# Side-chain swaps in a minibinder against glutathione peroxidase

The target was glutathione peroxidase from Alphaproteobacteria.

Target sequence: MFTALNTSSSMSAEDLYDLSFNSIDGSQIYLSDFKDKTIVIVNTASFCGFTRQFSGLQNIWEKYKKDGLVVIGIPSNDFNQEAKTNAEVKEFCEINFDVDFVLSETSNVRGQNAHPLFKFLFNNLGPRSVPKWNFYKYIIDKHGVPVNYYSSVTGPESEKFIIAIENELYS

Starting binder sequence: ELEEEIEELEREYEAYARENDMYFQRRLQQAQAAMQQQGGQNAAAAQAFEQAIQRILEMREQNQEMLEEIYEEEMEALEERLAQQ

Here is the predicted structure of the unmutated complex.
């Protein structure tokens, strides 16, 4: 709801924590459950050339989860490289990459039908943050504020991405 | 500092371009081997394998084009920041 606050469209931490999404298993997950966490959001696809990034995402989540990192994968068929069902997506990620960070149901990540989480991200980070391909990555700080986005070519274990995560975790 | 960011972007782009080439090369090799092993059973099987191979080639081309577009957009953003300093 664009005018829910009836004020400027400034994107505060409260706007993030009013959002929710459905997990790949069908349960509802509220962003307010992740208050005080550093959050990484990634749009994913099972059959993309970048799928090795699933392993990197799992690795950084395992390394930093005790320090307050949350990783959320949002599968999408917006680029025509995803499986047909949530069950197939989940099975692929678990079997091939041992993924056990949070995955949502398959969602739209751009355009008029984009999930409200992505509209929130774009409103805060600008139009260049709209994903052009799979595996764009977004960092949200411990106060619910998006701080940056990274395109498909920035790997989750790259030096600049790790420094950005650690700056938010340990600052 | 911006020069270091440009060099890092170039390294990341080259690394991911190589990784994508290897990924699609493996997929293509697997599909070609399957066609050689099973494609001779009948004409429908051969056609299905040929279509799968053509799809892999199309996906590789599309992925390379998008990777180049992403690189160009990120390089423009870095150059704009440099020009503003």
């Amino acid at each position: 709801m664009f005018t829910a606050l009836n004020t400027s469209s400034s994107m505060s931490a409260e706007d993030l924590y009013d959002l929710s999404f459905n997990s790949i298993d069908g349960s509802q997950i509220y962003l307010s459950d992740f208050k005080d966490k550093t959050i990484v959001i990634v749009n994913t696809a099972s059959f993309c050339g970048f799928t090795r990034q699933f392993s990197g995402l799992q690795n950084i989540w395992e390394k930093y989860k005790k320090d307050g990192l949350v990783v959320i994968g949002i599968p999408s068929n917006d680029f025509n490289q995803e499986a047909k069902t949530n069950a197939e997506v989940k099975e692929f990620c678990e079997i091939n990459f041992d993924v056990d960070f949070v995955l949502s149901e398959t969602s739209n990540v751009r355009g008029q039908n984009a999930h409200p989480l992505f509209k929130f991200l774009f409103n805060n980070l600008g139009p260049r943050s709209v994903p052009k391909w799979n595996f764009y990555k977004y960092i949200i700080d411990k106060h619910g504020v998006p701080v940056n986005y990274y395109s498909s070519v920035t790997g989750p274990e790259s030096e600049k991405f790790i420094i950005a995560i650690e700056n938010e975790l340990y600052s | 500092e911006l020069e270091e960011e440009i060099e890092e972007l170039e390294r990341e782009y080259e690394a991911y371009a190589r990784e994508n080439d290897m990924y699609f090369q493996r997929r293509l090799q697997q599909a070609q081997a399957a066609m050689q092993q099973q494609g001779g059973q009948n004409a429908a099987a051969a056609q299905a394998f040929e279509q799968a191979i053509q799809r892999i080639l199309e996906m590789r081309e599309q992925n390379q084009e998008m990777l180049e577009e992403i690189y160009e957009e990120e390089m423009e953003a870095l150059e704009e920041r440099l020009a503003q300093q």

All structures and binding changes described here were computed, not measured in the laboratory.

## p.Glu19Gln + p.Tyr23Phe + p.Ala45Leu + p.Ile70Leu

Here the four swaps kept predicted binding about level with the starting design, which remained the incumbent. On the binder's first helix, Gln19 still touched target Arg52 but, being neutral, gave up the salt bridge. Phe23 lay against target Phe47, whereas tyrosine had met Cys48 and Gly49. On the second helix, Leu70 kept contact with target Lys132 but lost Val153, and position 45 made no lasting contact before or after. The Arg52 salt bridge thus appeared dispensable in this combination.

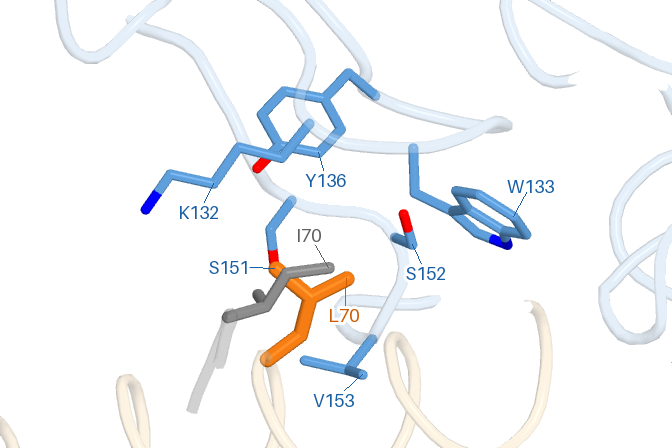
The p.Ile70Leu swap near target Lys132, Trp133 and Val153, with the old side chain in gray, the new one in orange and target residues in blue. Dashes in these pictures mark polar contacts in a single prediction; some don't hold up in repeat predictions, and the text doesn't count them.

## p.Tyr16Met + p.Met59Ser + p.Asn63Tyr + p.Glu73Gln

Adding these swaps made no appreciable difference to predicted binding, and the incumbent stayed. Binder Met16 retained target Phe50 and Val153 but lost the tyrosine's contacts with Gln53 and Gly155. The short Ser59 no longer met target Gln81. Tyr63, however, spread across target Cys48, Gly49, Gln81 and Trp133, hydrogen-bonding to Gln81 and the Gly49 backbone. Gln73 replaced the salt bridge to target Lys132 with a hydrogen bond. Gains and losses may have cancelled.

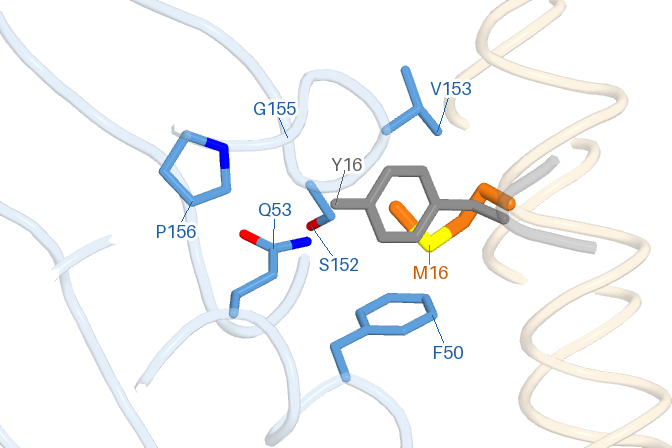
The p.Tyr16Met swap beside target Phe50, Gln53, Val153 and Gly155.

## p.Arg27Asn + p.Glu73Lys

Two changes were made to the incumbent, and the predicted outcome was a decline in binding. The mutant could not be placed reliably on the target, so only the old contacts offered clues. Binder Arg27 had merely grazed target Phe47, while Glu73 had rested against target Arg128 and Lys132, forming a salt bridge with the latter. A lysine beside these positive residues could have turned attraction into repulsion, although its effect was not isolated.

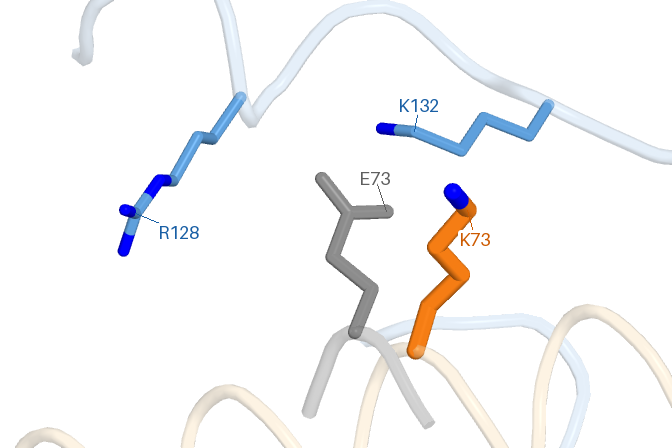
The p.Glu73Lys swap with target Arg128 and Lys132.

## p.Glu8Asp + p.Glu12Ala + p.Glu73Lys + p.Glu74Met

Modeling suggested that, upon these swaps, the binder lost a great deal of affinity, and no dependable complex emerged. In the incumbent, Glu8 had hydrogen-bonded to the backbone of target Lys160, and Glu12 had formed a salt bridge with its side chain. Binder Glu74 had hydrogen-bonded to target Ser151. Shortening the first of these side chains and making the other two nonpolar, while again reversing the charge at 73, probably weakened polar contacts on both helices.

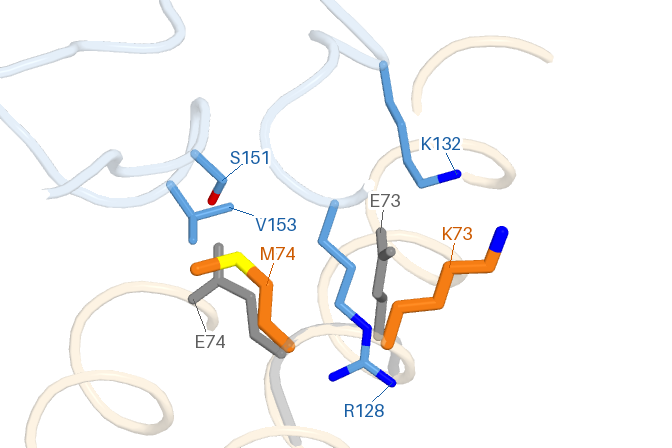
The p.Glu74Met and p.Glu73Lys swaps, laid onto the earlier design's pose, with target Arg128, Lys132, Ser151 and Val153.

## p.Glu12Met + p.Glu19Gly + p.Glu73Leu + p.Glu74Arg

Against the incumbent, this mutant lost heavily on predicted affinity. Its position on the target was uncertain. The replaced glutamates had engaged target Lys160, Arg52, Lys132 and Ser151, respectively. Methionine, glycine and leucine cannot form salt bridges, and Arg74 brought positive charge to a binder surface that faced basic residues. The loss of charge complementarity was a plausible cause, and glycine may also have loosened the first helix.

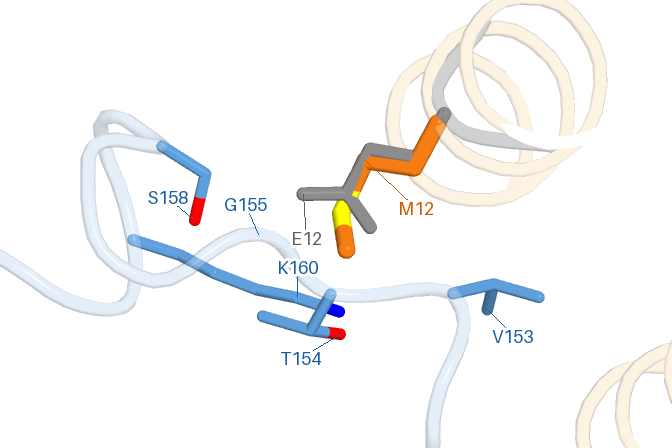
The p.Glu12Met swap, laid onto the earlier design's pose, near target Val153, Gly155 and Lys160.

## p.Glu8Val + p.Tyr23Leu + p.Met66Asn + p.Glu73Trp

Here the swaps lowered predicted binding and left the binding mode unresolved, so the starting design was kept. Val8 lacked a side-chain group to bond with the backbone of target Lys160, and Trp73 had no charge to pair with target Lys132. Leu23 removed the ring that had covered target Cys48 and Gly49. Asn66 put a short polar group where methionine had lain against target Lys132 and Trp133. Any of these could have contributed.

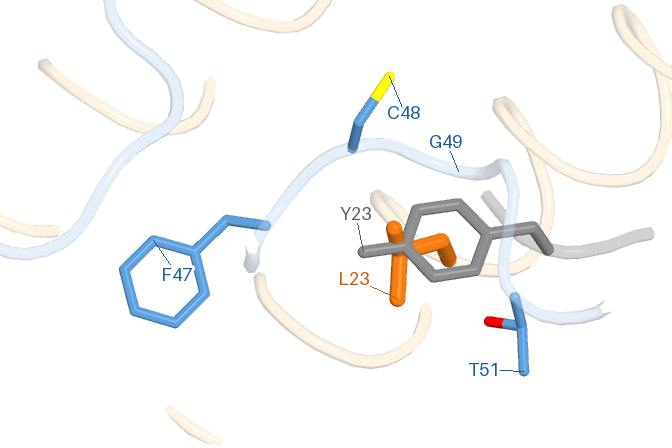
The p.Tyr23Leu swap beside target Phe47, Cys48, Gly49 and Thr51.

## p.Tyr16Leu + p.Glu65Ala

Adding this pair made predicted binding much tighter, and the mutant became the incumbent. Binder Tyr16 had touched target Phe50, Gln53, Val153 and Gly155, whereas Leu16 sat against Phe50 and Ser152. Binder Glu12 gained contact with target Val153, and Asn63 gained a hydrogen bond to target Gln81, although Glu8 lost its bond to the Lys160 backbone.

The compact leucine may have let the helix settle better beside target Phe50. Position 65 had no persistent target contact in either form, but alanine favors helices and could have helped indirectly. Neither swap was tested alone.

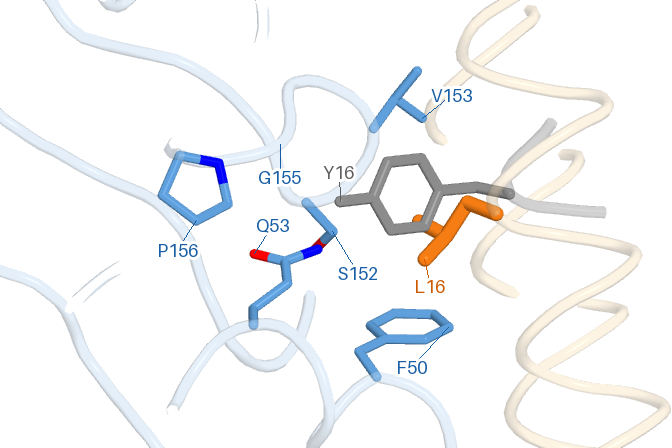
The p.Tyr16Leu swap among target Phe50, Gln53, Ser152 and Val153.

## p.Leu9Arg + p.Glu19Ala + p.Asn63Arg + p.Glu76Tyr

Four changes were made to the new incumbent, and the predicted outcome was a steep decline, with no trustworthy placement on the target. Binder Leu9 had only brushed target Val153, Glu19 had lightly touched Gly49 and Arg52, and Glu76 had made no regular contact. Asn63 had been more involved, hydrogen-bonding to target Gln81 and Trp133. Arginine there may have disrupted those bonds. Size alone was an unconvincing explanation, since tyrosine had been accommodated earlier, so charge, shape or the other swaps probably mattered.

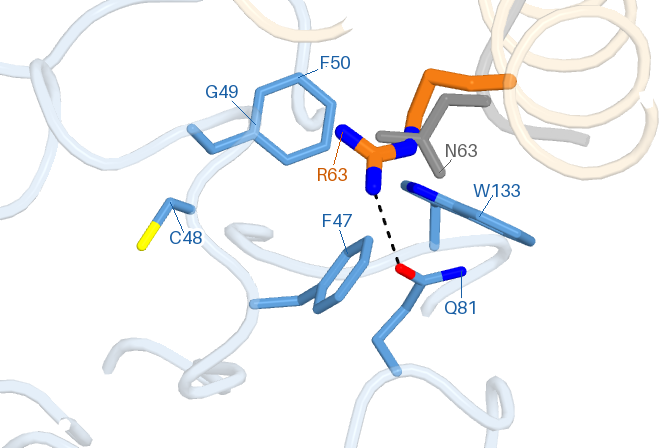
The p.Asn63Arg swap near target Gly49, Phe50, Gln81 and Trp133.

## p.Met59His + p.Asn63Asp

Modeling suggested that, upon these swaps, the binder gained affinity, and both were carried into the next incumbent. His59 preserved methionine's contacts with target Phe47 and Gln81. It added a hydrogen bond to the backbone of target Asn80, while its own backbone bonded to Gln81. Asp63 kept asparagine's bonds to target Gln81 and Trp133, added one to the Gly49 backbone and touched Phe50.

Binder Gln62 also bonded to target Gln81, though Glu80 lost its salt bridge with target Arg128. A carboxylate is well suited to accepting hydrogen bonds from backbone and side-chain NH groups, and the extended network on these loops plausibly explained the pair's gain.

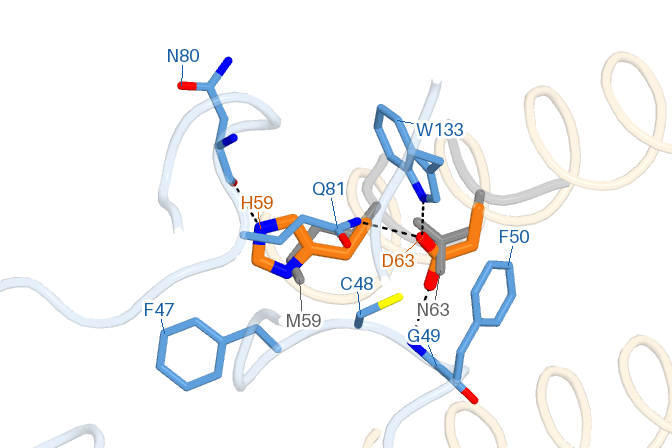
The p.Asn63Asp and p.Met59His swaps with target Phe47, Gly49, Asn80, Gln81 and Trp133.

## p.Glu12Asn + p.Phe24Gln

Against the incumbent, this mutant roughly tied on predicted affinity and was not adopted. Binder Asn12 stayed against target Val153 but lost the glutamate's hydrogen bond to the Gly155 backbone. Gln24 exchanged the phenylalanine's contact with target Gly49 for a hydrogen bond to the Phe47 backbone. Binder His59 and Gln62 lost their bonds to target Gln81, while Leu9 gained contact with Val153. The exchanges appeared to balance.

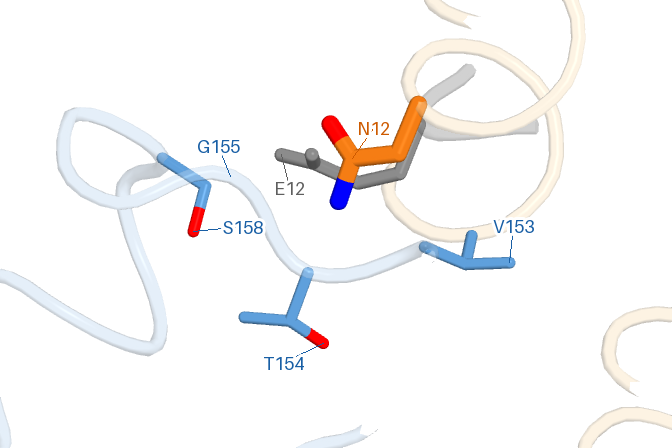
The p.Glu12Asn swap beside target Val153, Thr154, Gly155 and Ser158.

## p.Leu16Ile + p.Glu19Gln + p.Met66Asn + p.Glu73Asp

Here the swaps sharply lowered predicted binding and were discarded. Binder Ile16 kept target Phe50 but touched Val153 instead of Ser152. Gln19 lost target Arg52, and Asn66 retained Trp133 but lost Lys132. Asp73 formed salt bridges with both target Arg128 and Lys132, so added ion pairing did not ensure a better prediction. Binder Glu8, Glu12 and His59 also lost contacts. The branching of isoleucine near the backbone, or the smaller nonpolar surface at 66, may have impaired the fit, but the contacts did not fully explain so large a drop.

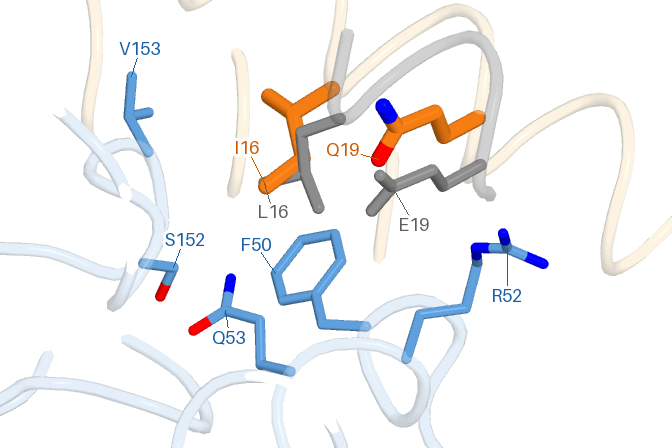
The p.Leu16Ile and p.Glu19Gln swaps with target Phe50, Arg52, Ser152 and Val153.

## p.Glu12Asn + p.Glu19Gln

Adding these two amides left predicted binding essentially unchanged, and the incumbent stood. Binder Asn12 again touched target Val153 without bonding to Gly155, and Gln19 maintained contact with target Arg52. Leu16 gained target Val153, while His59 lost its backbone bond to target Gln81. Neither position seemed to require a negative charge, making p.Glu19Gln unlikely to have caused the preceding drop by itself.

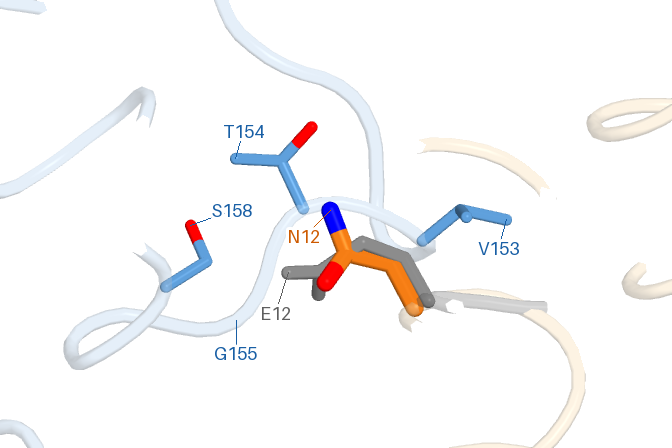
The p.Glu12Asn swap with target Val153, Thr154, Gly155 and Ser158.

## p.Glu12Asn + p.Phe24Gln + p.Glu68Asp + p.Ile70Leu

Four changes were made, and the predicted outcome was an improvement that established a new incumbent. Binder Asn12 now hydrogen-bonded to the backbone of target Val153, replacing the glutamate's bond to Gly155. Gln24 again bonded to the target Phe47 backbone. Leu70 kept isoleucine's contacts with target Lys132 and Val153 and extended to Tyr136, while position 68 stayed out of regular contact. Binder Glu8 gained a bond to the backbone of target Glu159, although Glu4 came near that residue's like charge.

Because the swaps at 12 and 24 had tied as a pair, the gain appeared to require p.Glu68Asp, p.Ile70Leu or both. Broader nonpolar packing by leucine was a plausible reason, but it had not done this in the first mutant, so any benefit probably depended on context.

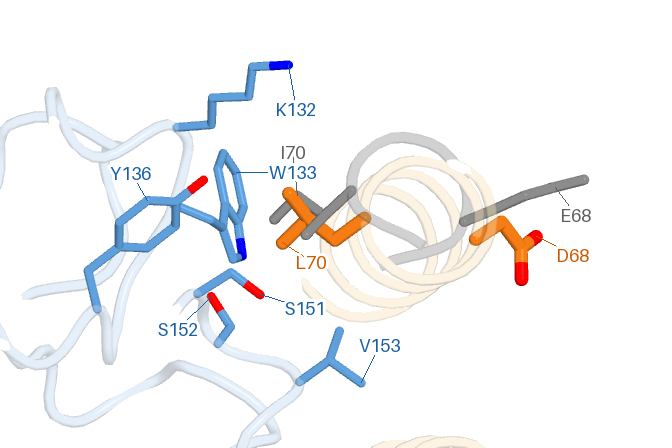
The p.Ile70Leu and p.Glu68Asp swaps with target Lys132, Trp133, Tyr136 and Val153.

## p.Ala48Gly + p.Ala77Asp

Modeling suggested that, upon these swaps, the binder retained about the same affinity, and neither was kept. Binder position 48 had no sustained target contact as either residue. Asp77 formed a salt bridge with target Arg128, which alanine had not engaged. Such a peripheral ion pair may add little in water, or its benefit may have been offset by placing glycine in a helix.

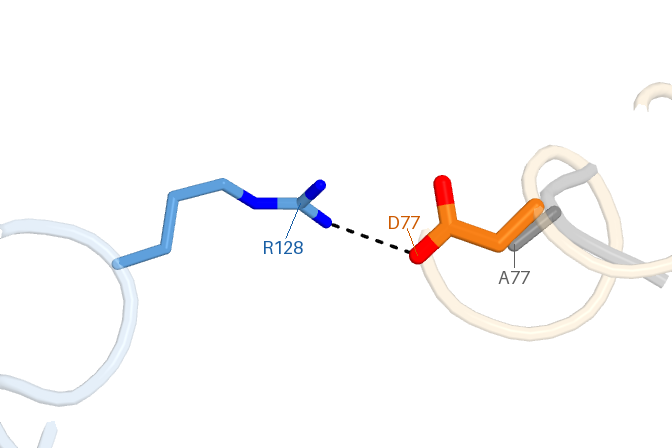
The p.Ala77Asp swap with target Arg128.

## p.Asn12Glu + p.Glu19Arg + p.Asp63Ser + p.Leu70Lys

Against the incumbent, this mutant lost by a wide margin on predicted affinity and gave no credible bound arrangement. Binder Glu12 had been tolerated earlier, which cast suspicion on the other swaps. Arg19 and Lys70 introduced positive charges where the old side chains had touched target Arg52 and Lys132, and Lys70 also replaced a nonpolar partner of target Tyr136 and Val153. Ser63 was probably unable to reproduce the aspartate's bonds to target Gly49, Gln81 and Trp133.

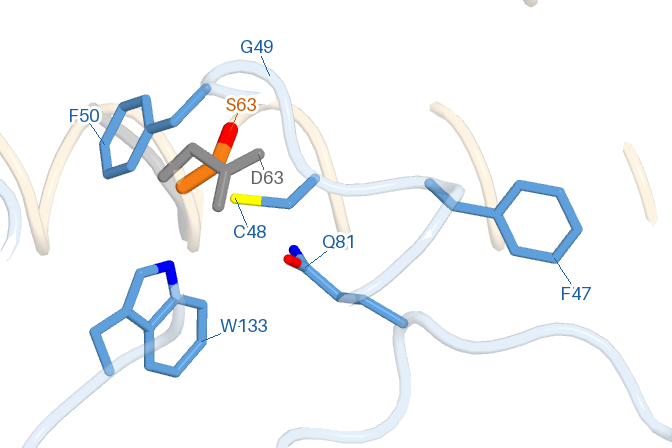
The p.Asp63Ser swap, laid onto the earlier design's pose, near target Gly49, Phe50, Gln81 and Trp133.

## The resulting design and the target's preferences

The best design carried p.Glu12Asn + p.Tyr16Leu + p.Phe24Gln + p.Met59His + p.Asn63Asp + p.Glu65Ala + p.Glu68Asp + p.Ile70Leu. It was predicted to bind far better than the starting binder, and its interface was modeled with confidence.

Final binder sequence: ELEEEIEELERNYEALARENDMYQQRRLQQAQAAMQQQGGQNAAAAQAFEQAIQRILEHREQDQAMLDELYEEEMEALEERLAQQ

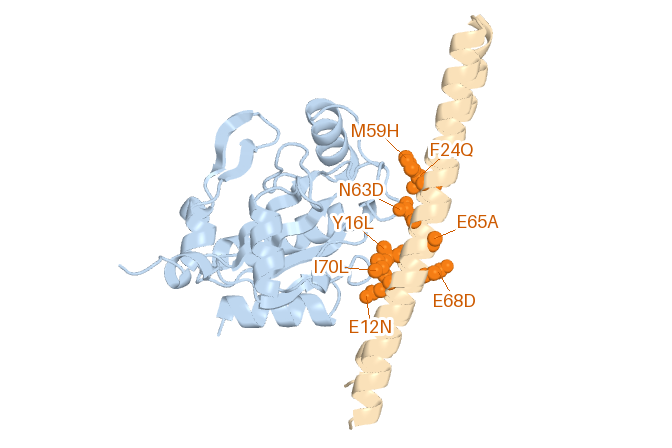
The whole final complex, with the target in pale blue, the binder in pale orange and side chains that differ from the start as orange spheres.

The predictions favored nonpolar side chains over target Phe50, Trp133, Tyr136 and Val153, supplied by binder Leu9, Leu16, Met66, Leu67 and Leu70. Along the target loops they favored hydrogen-bonding groups. Binder Asp63 linked target Gly49, Gln81 and Trp133, and His59 bonded to the Asn80 backbone. Binder Tyr23, Gln24 and Arg27 engaged the backbone of target Ser46 and Phe47, while Asn12 bonded to that of Val153.

Near the target's basic residues, the predictions favored acidic or neutral polar partners. Binder Glu73 paired with target Lys132, Glu74 with Lys160 and Ser151, and Glu8 with the backbone of Glu159 and Lys160. Amides were tolerated at binder positions 12, 19 and 73, and additional salt bridges brought no evident reward.

The predictions argued against positive charge at binder positions 19, 63, 70, 73 and 74, against asparagine at 66, and against replacing several interface glutamates with nonpolar residues at once. Since every mutant combined swaps, these preferences were inferred from groups rather than established for single residues.